Editing an antibody Fv against a Thermoplasma protein

The binder covers a mostly helical surface of the 72K mitochondrial outer membrane protein related protein from Thermoplasma, where acidic residues flank a stretch of aromatic, aliphatic and amide side chains. Every structure and binding change described here is a computational prediction, not an experimental observation.

The target sequence, which may be one domain of the protein: MEEFTKAIEIIPDDPDLYHNRGMAYYSMKKYEEAIKDLKKSISLDASQPDYHNVLGSVYEDMGLVDKAIQEFTAAIKIENDIPDYYYNRGNAYWKKGDVDKALEDYSKAADLDSTDQIFVYKKYEALMNLGRLNEALATIEKAIKIVPANYNYLLMKADVLIRMGRKEEASEVIEEVEKLDPGNQEAERLRKMIMQGDPVR

The starting Fv: VH: EVQLVESGGGLVQPGGSLRLSCAASGFTLSSYDMHWVRQAPGKGLEWVAYINSKGTRKYYADSVKGRFTISADTSKNTAYLQMNSLRAEDTAVYYCARGEGKGPGSYFDYWGQGTLVTVSS VL: DIQMTQSPSSLSASVGDRVTITCRASQSIMSFLAWYQQKPGKAPKLLIYSASSLQSGVPSRFSGSRSGTDFTLTISSLQPEDFATYYCQQYLDVPLTFGQGTKVEIK

Backbone model:
Amino acid sequence: MEEFTKAIEIIPDDPDLYHNRGMAYYSMKKYEEAIKDLKKSISLDASQPDYHNVLGSVYEDMGLVDKAIQEFTAAIKIENDIPDYYYNRGNAYWKKGDVDKALEDYSKAADLDSTDQIFVYKKYEALMNLGRLNEALATIEKAIKIVPANYNYLLMKADVLIRMGRKEEASEVIEEVEKLDPGNQEAERLRKMIMQGDPVR
Amino acid sequence: EVQLVESGGGLVQPGGSLRLSCAASGFTLSSYDMHWVRQAPGKGLEWVAYINSKGTRKYYADSVKGRFTISADTSKNTAYLQMNSLRAEDTAVYYCARGEGKGPGSYFDYWGQGTLVTVSS
Amino acid sequence: DIQMTQSPSSLSASVGDRVTITCRASQSIMSFLAWYQQKPGKAPKLLIYSASSLQSGVPSRFSGSRSGTDFTLTISSLQPEDFATYYCQQYLDVPLTFGQGTKVEIK
């Protein structure tokens, strides 16, 4: 903290110094001080997308979701190929209850980095929340082709198939998990869910 | 054989700086994501920092944001943690760890032996 | 942030005992959970990934399971070399978070 303040006294127009002090205030949960320094860094150099992204994160932690979305959008306008900016804006839309816009941003993040499990998971969750089950299945099937050793993807595929009522296909995926990991208890749990069947009558 | 060897720990005063190194062998840093994890004496594990294999994505724990910088030099097969504005609560054994997953959400299949950083007046 | 609540903080058991350690996640993490063993003065060692998958070279007496947000590490027949502290870790999202640890003492 004191090192940044001393450096600012020497070079008071260096935007990185204010940005770094703003991040230090943010880590201390001193949000008002963080915002002041982060806004100062942006006023000195508005062309740095990370300055906007960090300010957006501070607003989101304060529950100021609309302001967070504005800053993440500003980061994206400067550099439109960073998956983290879309992921962060997607999370802000999710907190706001706008699942459709969250899905758009999670989908873009997943397109920019198709191997990152958090982007795949969030896209899948948004689709599941919207009841777009065929698209959720297609999403996880694509992820399995790219990263076939990820057992969590196989379990997610079984879960969406169960929700779709496609119990025979879910059983086949569960069998695949059991061949790869004998005694897998998540596979046992999903098998029990299949046995609960639809109500008849 | 995969090995990770940390160095650069030591005694430092509050407000000081240290640079930790993590020399990798048995694999190339350009193929794996790397993390730093620390453990205060007698305490549990705390994740500190992440860098992806390309060096284009970095994440930090809230407790170190703005003070620590992770980097990698693929030509030396070495990851680094630059620690500035050190505080007493930064006193810990620092481990570098290899991420097995793709992206920042990883479990750690290989760990170094750790290097002790002591921040004391 | 995703919090991991691990219990018990310590336990004592005899060689041959079945030992169970639990972690609870503060939200759904699917099966993105790992277990580590740490002996005094040593780095942690990966035991389990994906909640239940055994890392290569880990004895079969170790197993992991999931029920919703509750995760369990089981040692089916405790051996003298199993004296250690055990940690769970979620790896769905950053910040990556660990349970506080469970110290297993052998009587």

Numbering runs sequentially along each chain. Binder residues carry the prefix VH or VL, and residues without a prefix belong to the target. At the start, VH R57 forms salt bridges with D84, D113 and D116, while the VL loops lie across Q117, I118, Y121, Y151 and N152 and reach D181 and E186. Each candidate is made from the current lead, initially the starting Fv, and compared with it.

Candidate 1 is VL S50R + VL S52K, both in CDR-L2. VL S50 rests against Y151, and VL S52 hydrogen-bonds to D181 and N184. If you make these edits, predicted binding goes down sharply. No reliable bound structure emerges, so there are no new contacts to inspect. Positive charge might seem suited to the neighbourhood of D181, but these long side chains may not fit where the serines sit. Either edit could be responsible, and neither is kept.

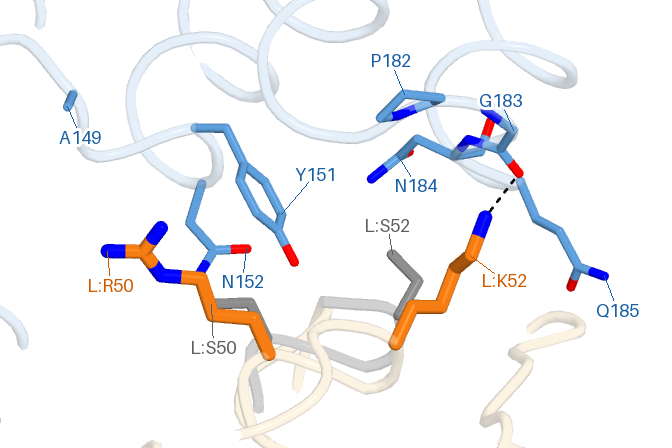
VL S50R and VL S52K near Y151, N152 and N184, with old side chains in gray, new ones in orange and target residues in blue. Each close-up shows one of several predicted models, with close polar atoms joined by dashes; the description keeps to bonds found in a majority of the models.

Candidate 2 is VH Y59F + VL L92G. VH Y59, in CDR-H2, lies against D84 and hydrogen-bonds to it, while VL L92, in CDR-L3, packs against I118 and Y121. As long as this pair is included, the binder is expected to fall far short of the current lead. The complex cannot be modelled with confidence. Phenylalanine lacks the hydroxyl that suits D84, and glycine gives up a hydrophobic side chain while loosening the loop. Either loss could explain the result, and the pair is dropped.

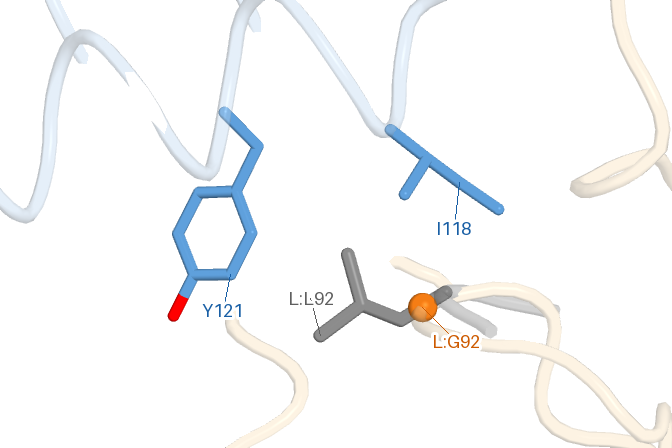
VL L92G beside I118 and Y121.

Candidate 3 is VH P104A + VL S52D. VH P104, in CDR-H3, only grazes D116, and VL S52 bonds to D181 and N184. Assessed against the current lead, this variant is predicted to bind far worse. Its placement on the target is uncertain. An aspartate beside D181 plausibly brings charge repulsion, though removing the proline could also change the shape of CDR-H3. The starting Fv remains the current lead.

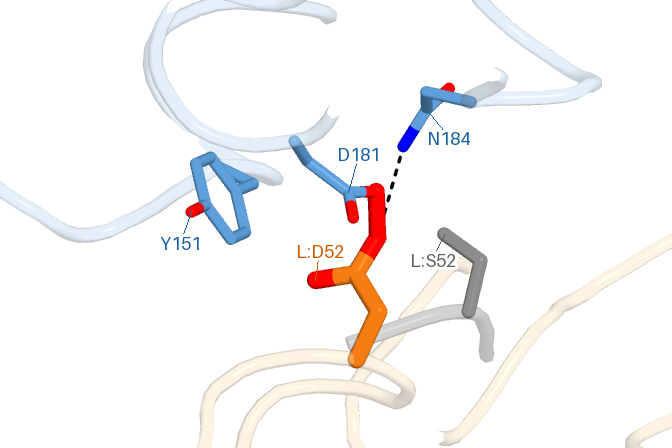
VL S52D with Y151, D181 and N184.

Candidate 4 is VL Y49R + VL S50H. The framework residue VL Y49 and its neighbour VL S50 both lean on Y151. Under these edits, computed binding is about the same. VL H50 keeps the contact with Y151 and adds a hydrogen bond to N152, whereas VL R49 hardly reaches Y151. A gain and a loss may cancel. The edits are not kept, but they show that VL position 50 can hold something larger than serine, at least in this pairing.

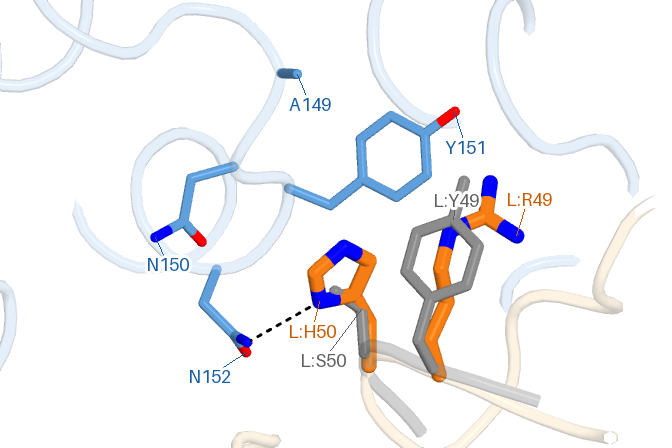
VL Y49R and VL S50H near N150, Y151 and N152.

Candidate 5 is VL F32Q. This CDR-L1 phenylalanine packs against Q117 and N152. If you make the edit, modelled binding drops steeply. No dependable arrangement of the complex is found. Although both partners are polar, their flat amide groups can lie against an aromatic ring, and a flexible glutamine probably cannot supply the same surface. The phenylalanine stays.

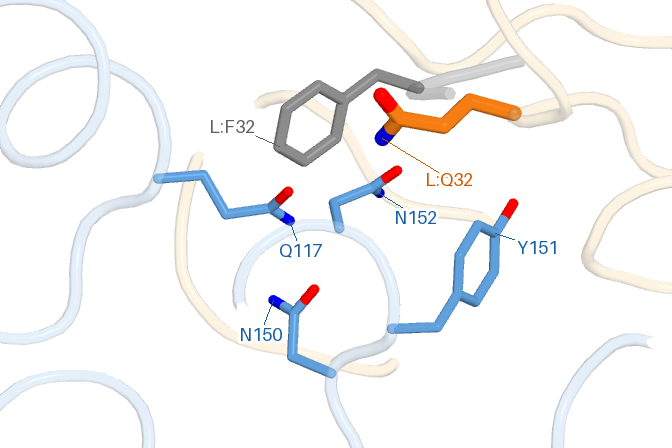
VL F32Q with Q117, Y151 and N152.

Candidate 6 is VL M30Y, also in CDR-L1, where the methionine touches Y121. With this edit included, the binder is predicted to outbind the current lead. VL Y30 keeps Y121 and also reaches M156, so the broad ring probably covers this hydrophobic patch more fully. Elsewhere, VL D93 gains a salt bridge with K122, while VL Y49 loses its packing on Y151 and VL S53 its bond to D181. This candidate becomes the current lead.

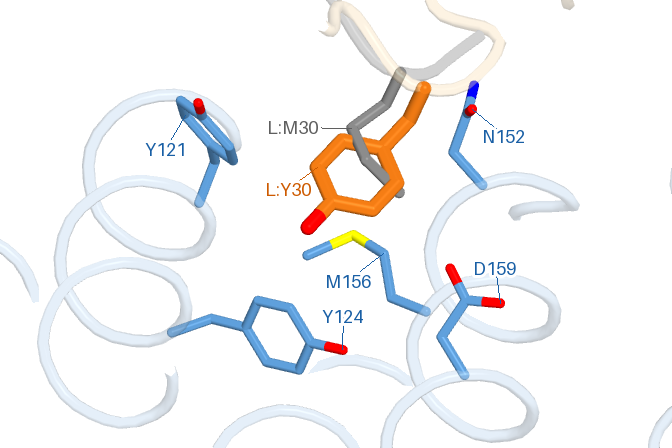
VL M30Y among Y121, M156 and D159.

Candidate 7 is VL D93Y. This CDR-L3 aspartate hydrogen-bonds to Y87 and pairs with K122. Compared with the current lead, the variant's predicted binding is judged far worse. The model cannot settle on how it sits on the target. Tyrosine removes the charge that complements K122 and adds bulk, which this version of the interface may be unable to absorb. The edit is set aside.

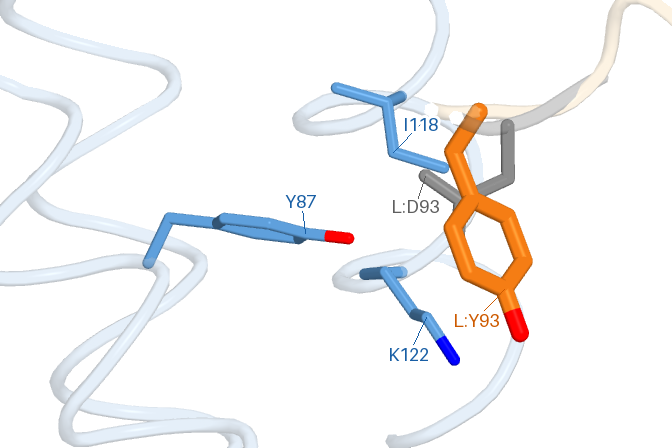
VL D93Y near Y87, I118 and K122.

Candidate 8 is VL F32W + VL S52T. VL F32 lies on Q117 and N152, and VL S52 bonds to D181 and N184. Under this pair, predicted binding is better. VL W32 retains the old packing, extends it to Y153 and M156, and hydrogen-bonds to Q117. VL T52 bonds to Y151 and D181. VL Y30 also gains a hydrogen bond to D159, although VL S65 lets go of Q185 and VL R66 loses its salt bridge with E186. The larger ring is an appealing explanation, but its share cannot be separated from the threonine's. Both edits pass into the current lead.

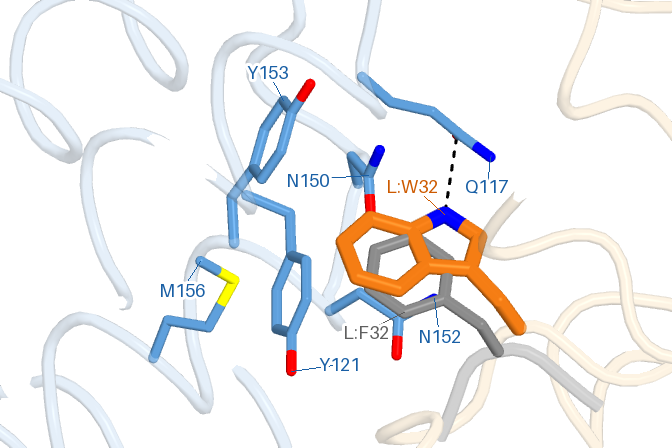
VL F32W with Q117, N152, Y153 and M156.

Candidate 9 is VL Y30D + VL Y49A. VL Y30 now packs against Y121, L155 and M156 and bonds to D159, while VL Y49 has no lasting contact with the target. If you make these edits, expected binding falls a long way. No trustworthy complex results. The aspartate is the likelier cause, since it removes the ring and puts a negative charge near D159, but the alanine could also undermine support for nearby loops. Neither is kept.

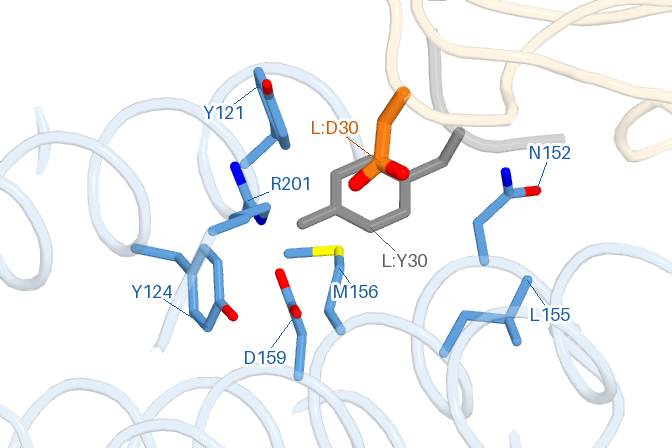
VL Y30D near Y121, L155, M156 and D159.

Candidate 10 is VL D93Y again, this time on the current lead containing VL W32 and VL T52. The aspartate still engages Y87 and K122. With the edit included, the binder is predicted to track the current lead closely. VL Y93 trades those polar contacts for packing on I118, and VL L92 picks up contacts with Q117 and I118. The contacts do not fully explain the contrast with candidate 7, though a better anchored interface may tolerate the swap. The aspartate is retained.

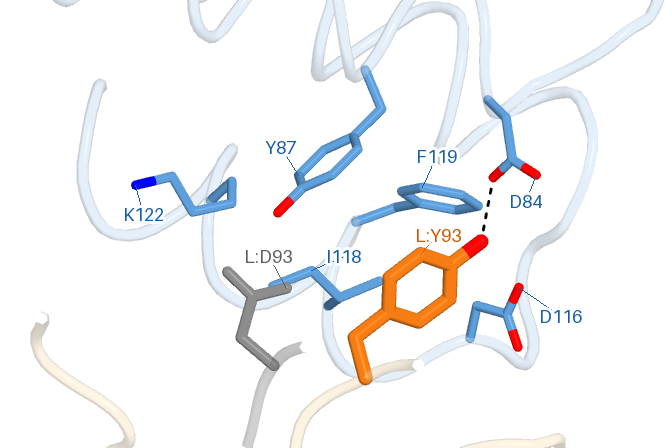
VL D93Y with Y87, I118, F119 and K122.

Candidate 11 is VL S31H. This CDR-L1 serine hydrogen-bonds to N152 through its backbone. Set against the current lead, the variant is computed to bind better. VL H31 preserves that bond and adds packing against L155 and E186, probably filling space that serine leaves empty. Nearby, VL S28 gains a hydrogen bond to Y121, and VL Y30 gains one to the backbone of L155. Some VH contacts are lost, including VH R57 on F119. The edit joins the current lead.

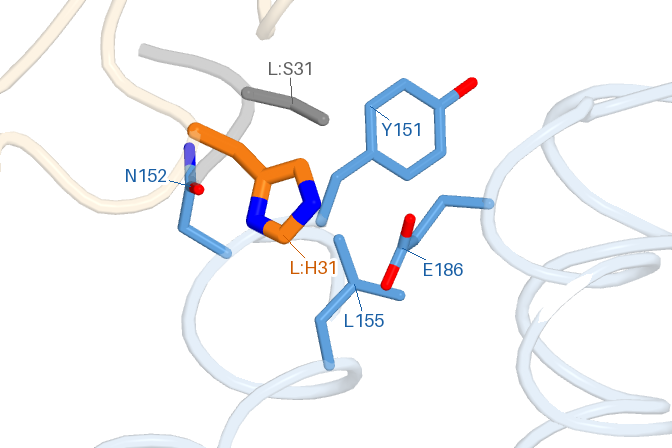
VL S31H with N152, L155 and E186.

Candidate 12 is VH G103M + VL Y30M. VH G103, in CDR-H3, has no steady partner on the target. VL Y30 packs against Y121, N152, L155 and M156, and bonds to D159 and the backbone of L155 and M156. Under these edits, modelled binding is worse. VH M103 reaches Q117, but VL M30 keeps only its packing on Y121 and M156, and VL W32 loses touch with M156. Losing the tyrosine's ring and hydroxyl would fit candidate 6, although the VH edit may contribute. The pair is dropped.

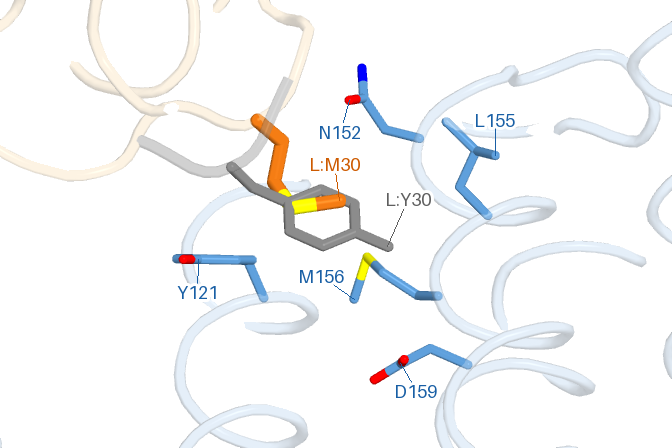
VL Y30M near Y121, L155, M156 and D159.

Candidate 13 is VL Y49L. In the current lead, this framework tyrosine is back in contact with Y151. If you make the edit, predicted binding goes up. VL L49 packs against the same residue and nothing else changes appreciably, so the contacts do not explain the gain. A more compact hydrophobic side chain may simply fit better. The edit is carried forward.

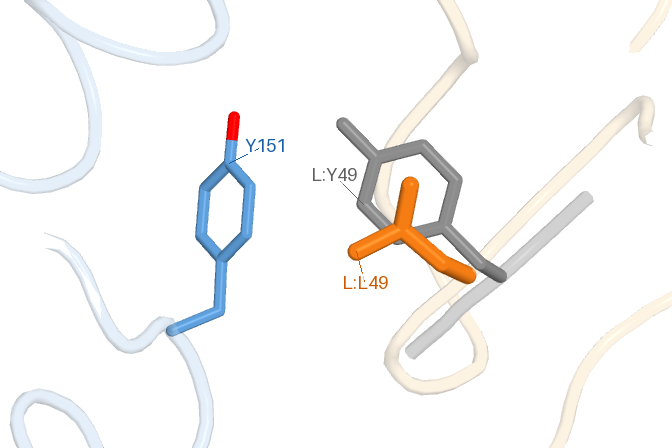
VL Y49L beside Y151.

Candidate 14 is VL H31S, which restores the original serine. VL H31 packs against L155 and E186 and bonds to N152 through its backbone. As long as this edit is included, the binder is expected to underperform the current lead. VL S31 keeps the backbone bond but loses the packing. VL S50 also loses a bond to N152, and VL S53 its packing on Y151. Together with candidate 11, this suggests that the histidine side chain itself is useful, and it stays.

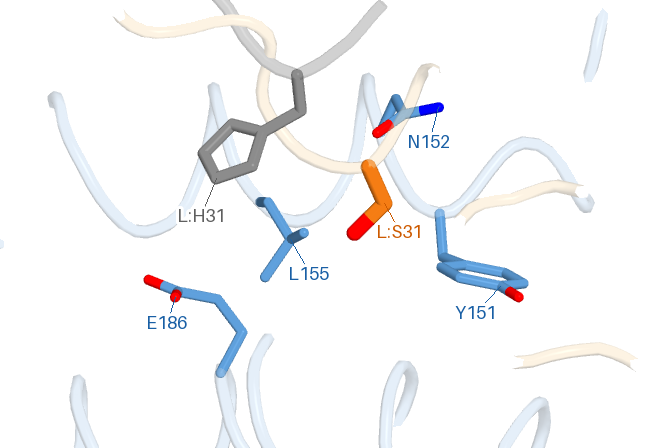
VL H31S with Y151, N152, L155 and E186.

The best design overall is candidate 13, which carries VL M30Y + VL S31H + VL F32W + VL Y49L + VL S52T. Its interface is modelled with confidence, and it is predicted to bind far better than the starting Fv.

Its sequence: VH: EVQLVESGGGLVQPGGSLRLSCAASGFTLSSYDMHWVRQAPGKGLEWVAYINSKGTRKYYADSVKGRFTISADTSKNTAYLQMNSLRAEDTAVYYCARGEGKGPGSYFDYWGQGTLVTVSS VL: DIQMTQSPSSLSASVGDRVTITCRASQSIYHWLAWYQQKPGKAPKLLILSATSLQSGVPSRFSGSRSGTDFTLTISSLQPEDFATYYCQQYLDVPLTFGQGTKVEIK

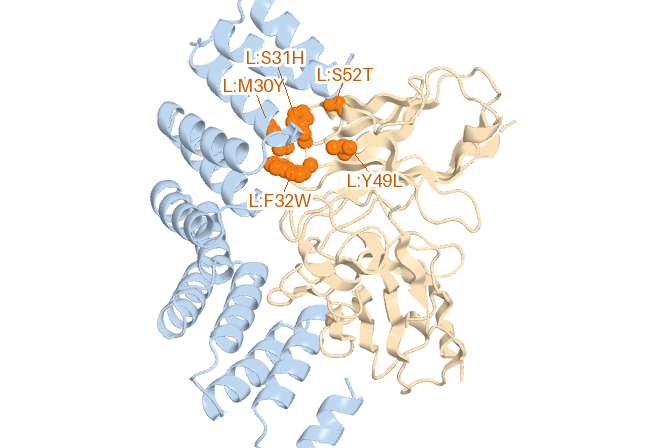
The whole final complex, with the target in pale blue, the binder in pale orange and the side chains that differ from the start as orange spheres.

Against this target, the predictions chiefly favor a run of rings in CDR-L1. VL Y30 covers Y121, L155 and M156 and bonds to D159, VL H31 reaches L155 and E186, and VL W32 lies against Q117, Y121, N152 and M156. Beside Y151, they favor leucine over tyrosine at VL position 49. At VL position 52, near D181 and N184, they support a small, neutral side chain with a hydroxyl.

The rest of the interface keeps its starting chemistry: the positive VH R57 among D84, D113 and D116, the hydroxyl of VH Y59 at D84, and the hydrophobic VL L92 on I118 and Y121. Their separate contributions remain untested. Aspartate is the safer choice at VL position 93, where tyrosine is at best neutral. The predictions argue against giving up the rings at VL positions 30 to 32. Less firmly, because these edits come only in pairs, they also argue against charge at VL position 52, arginine at VL position 50, and stripping down VH Y59 or VL L92.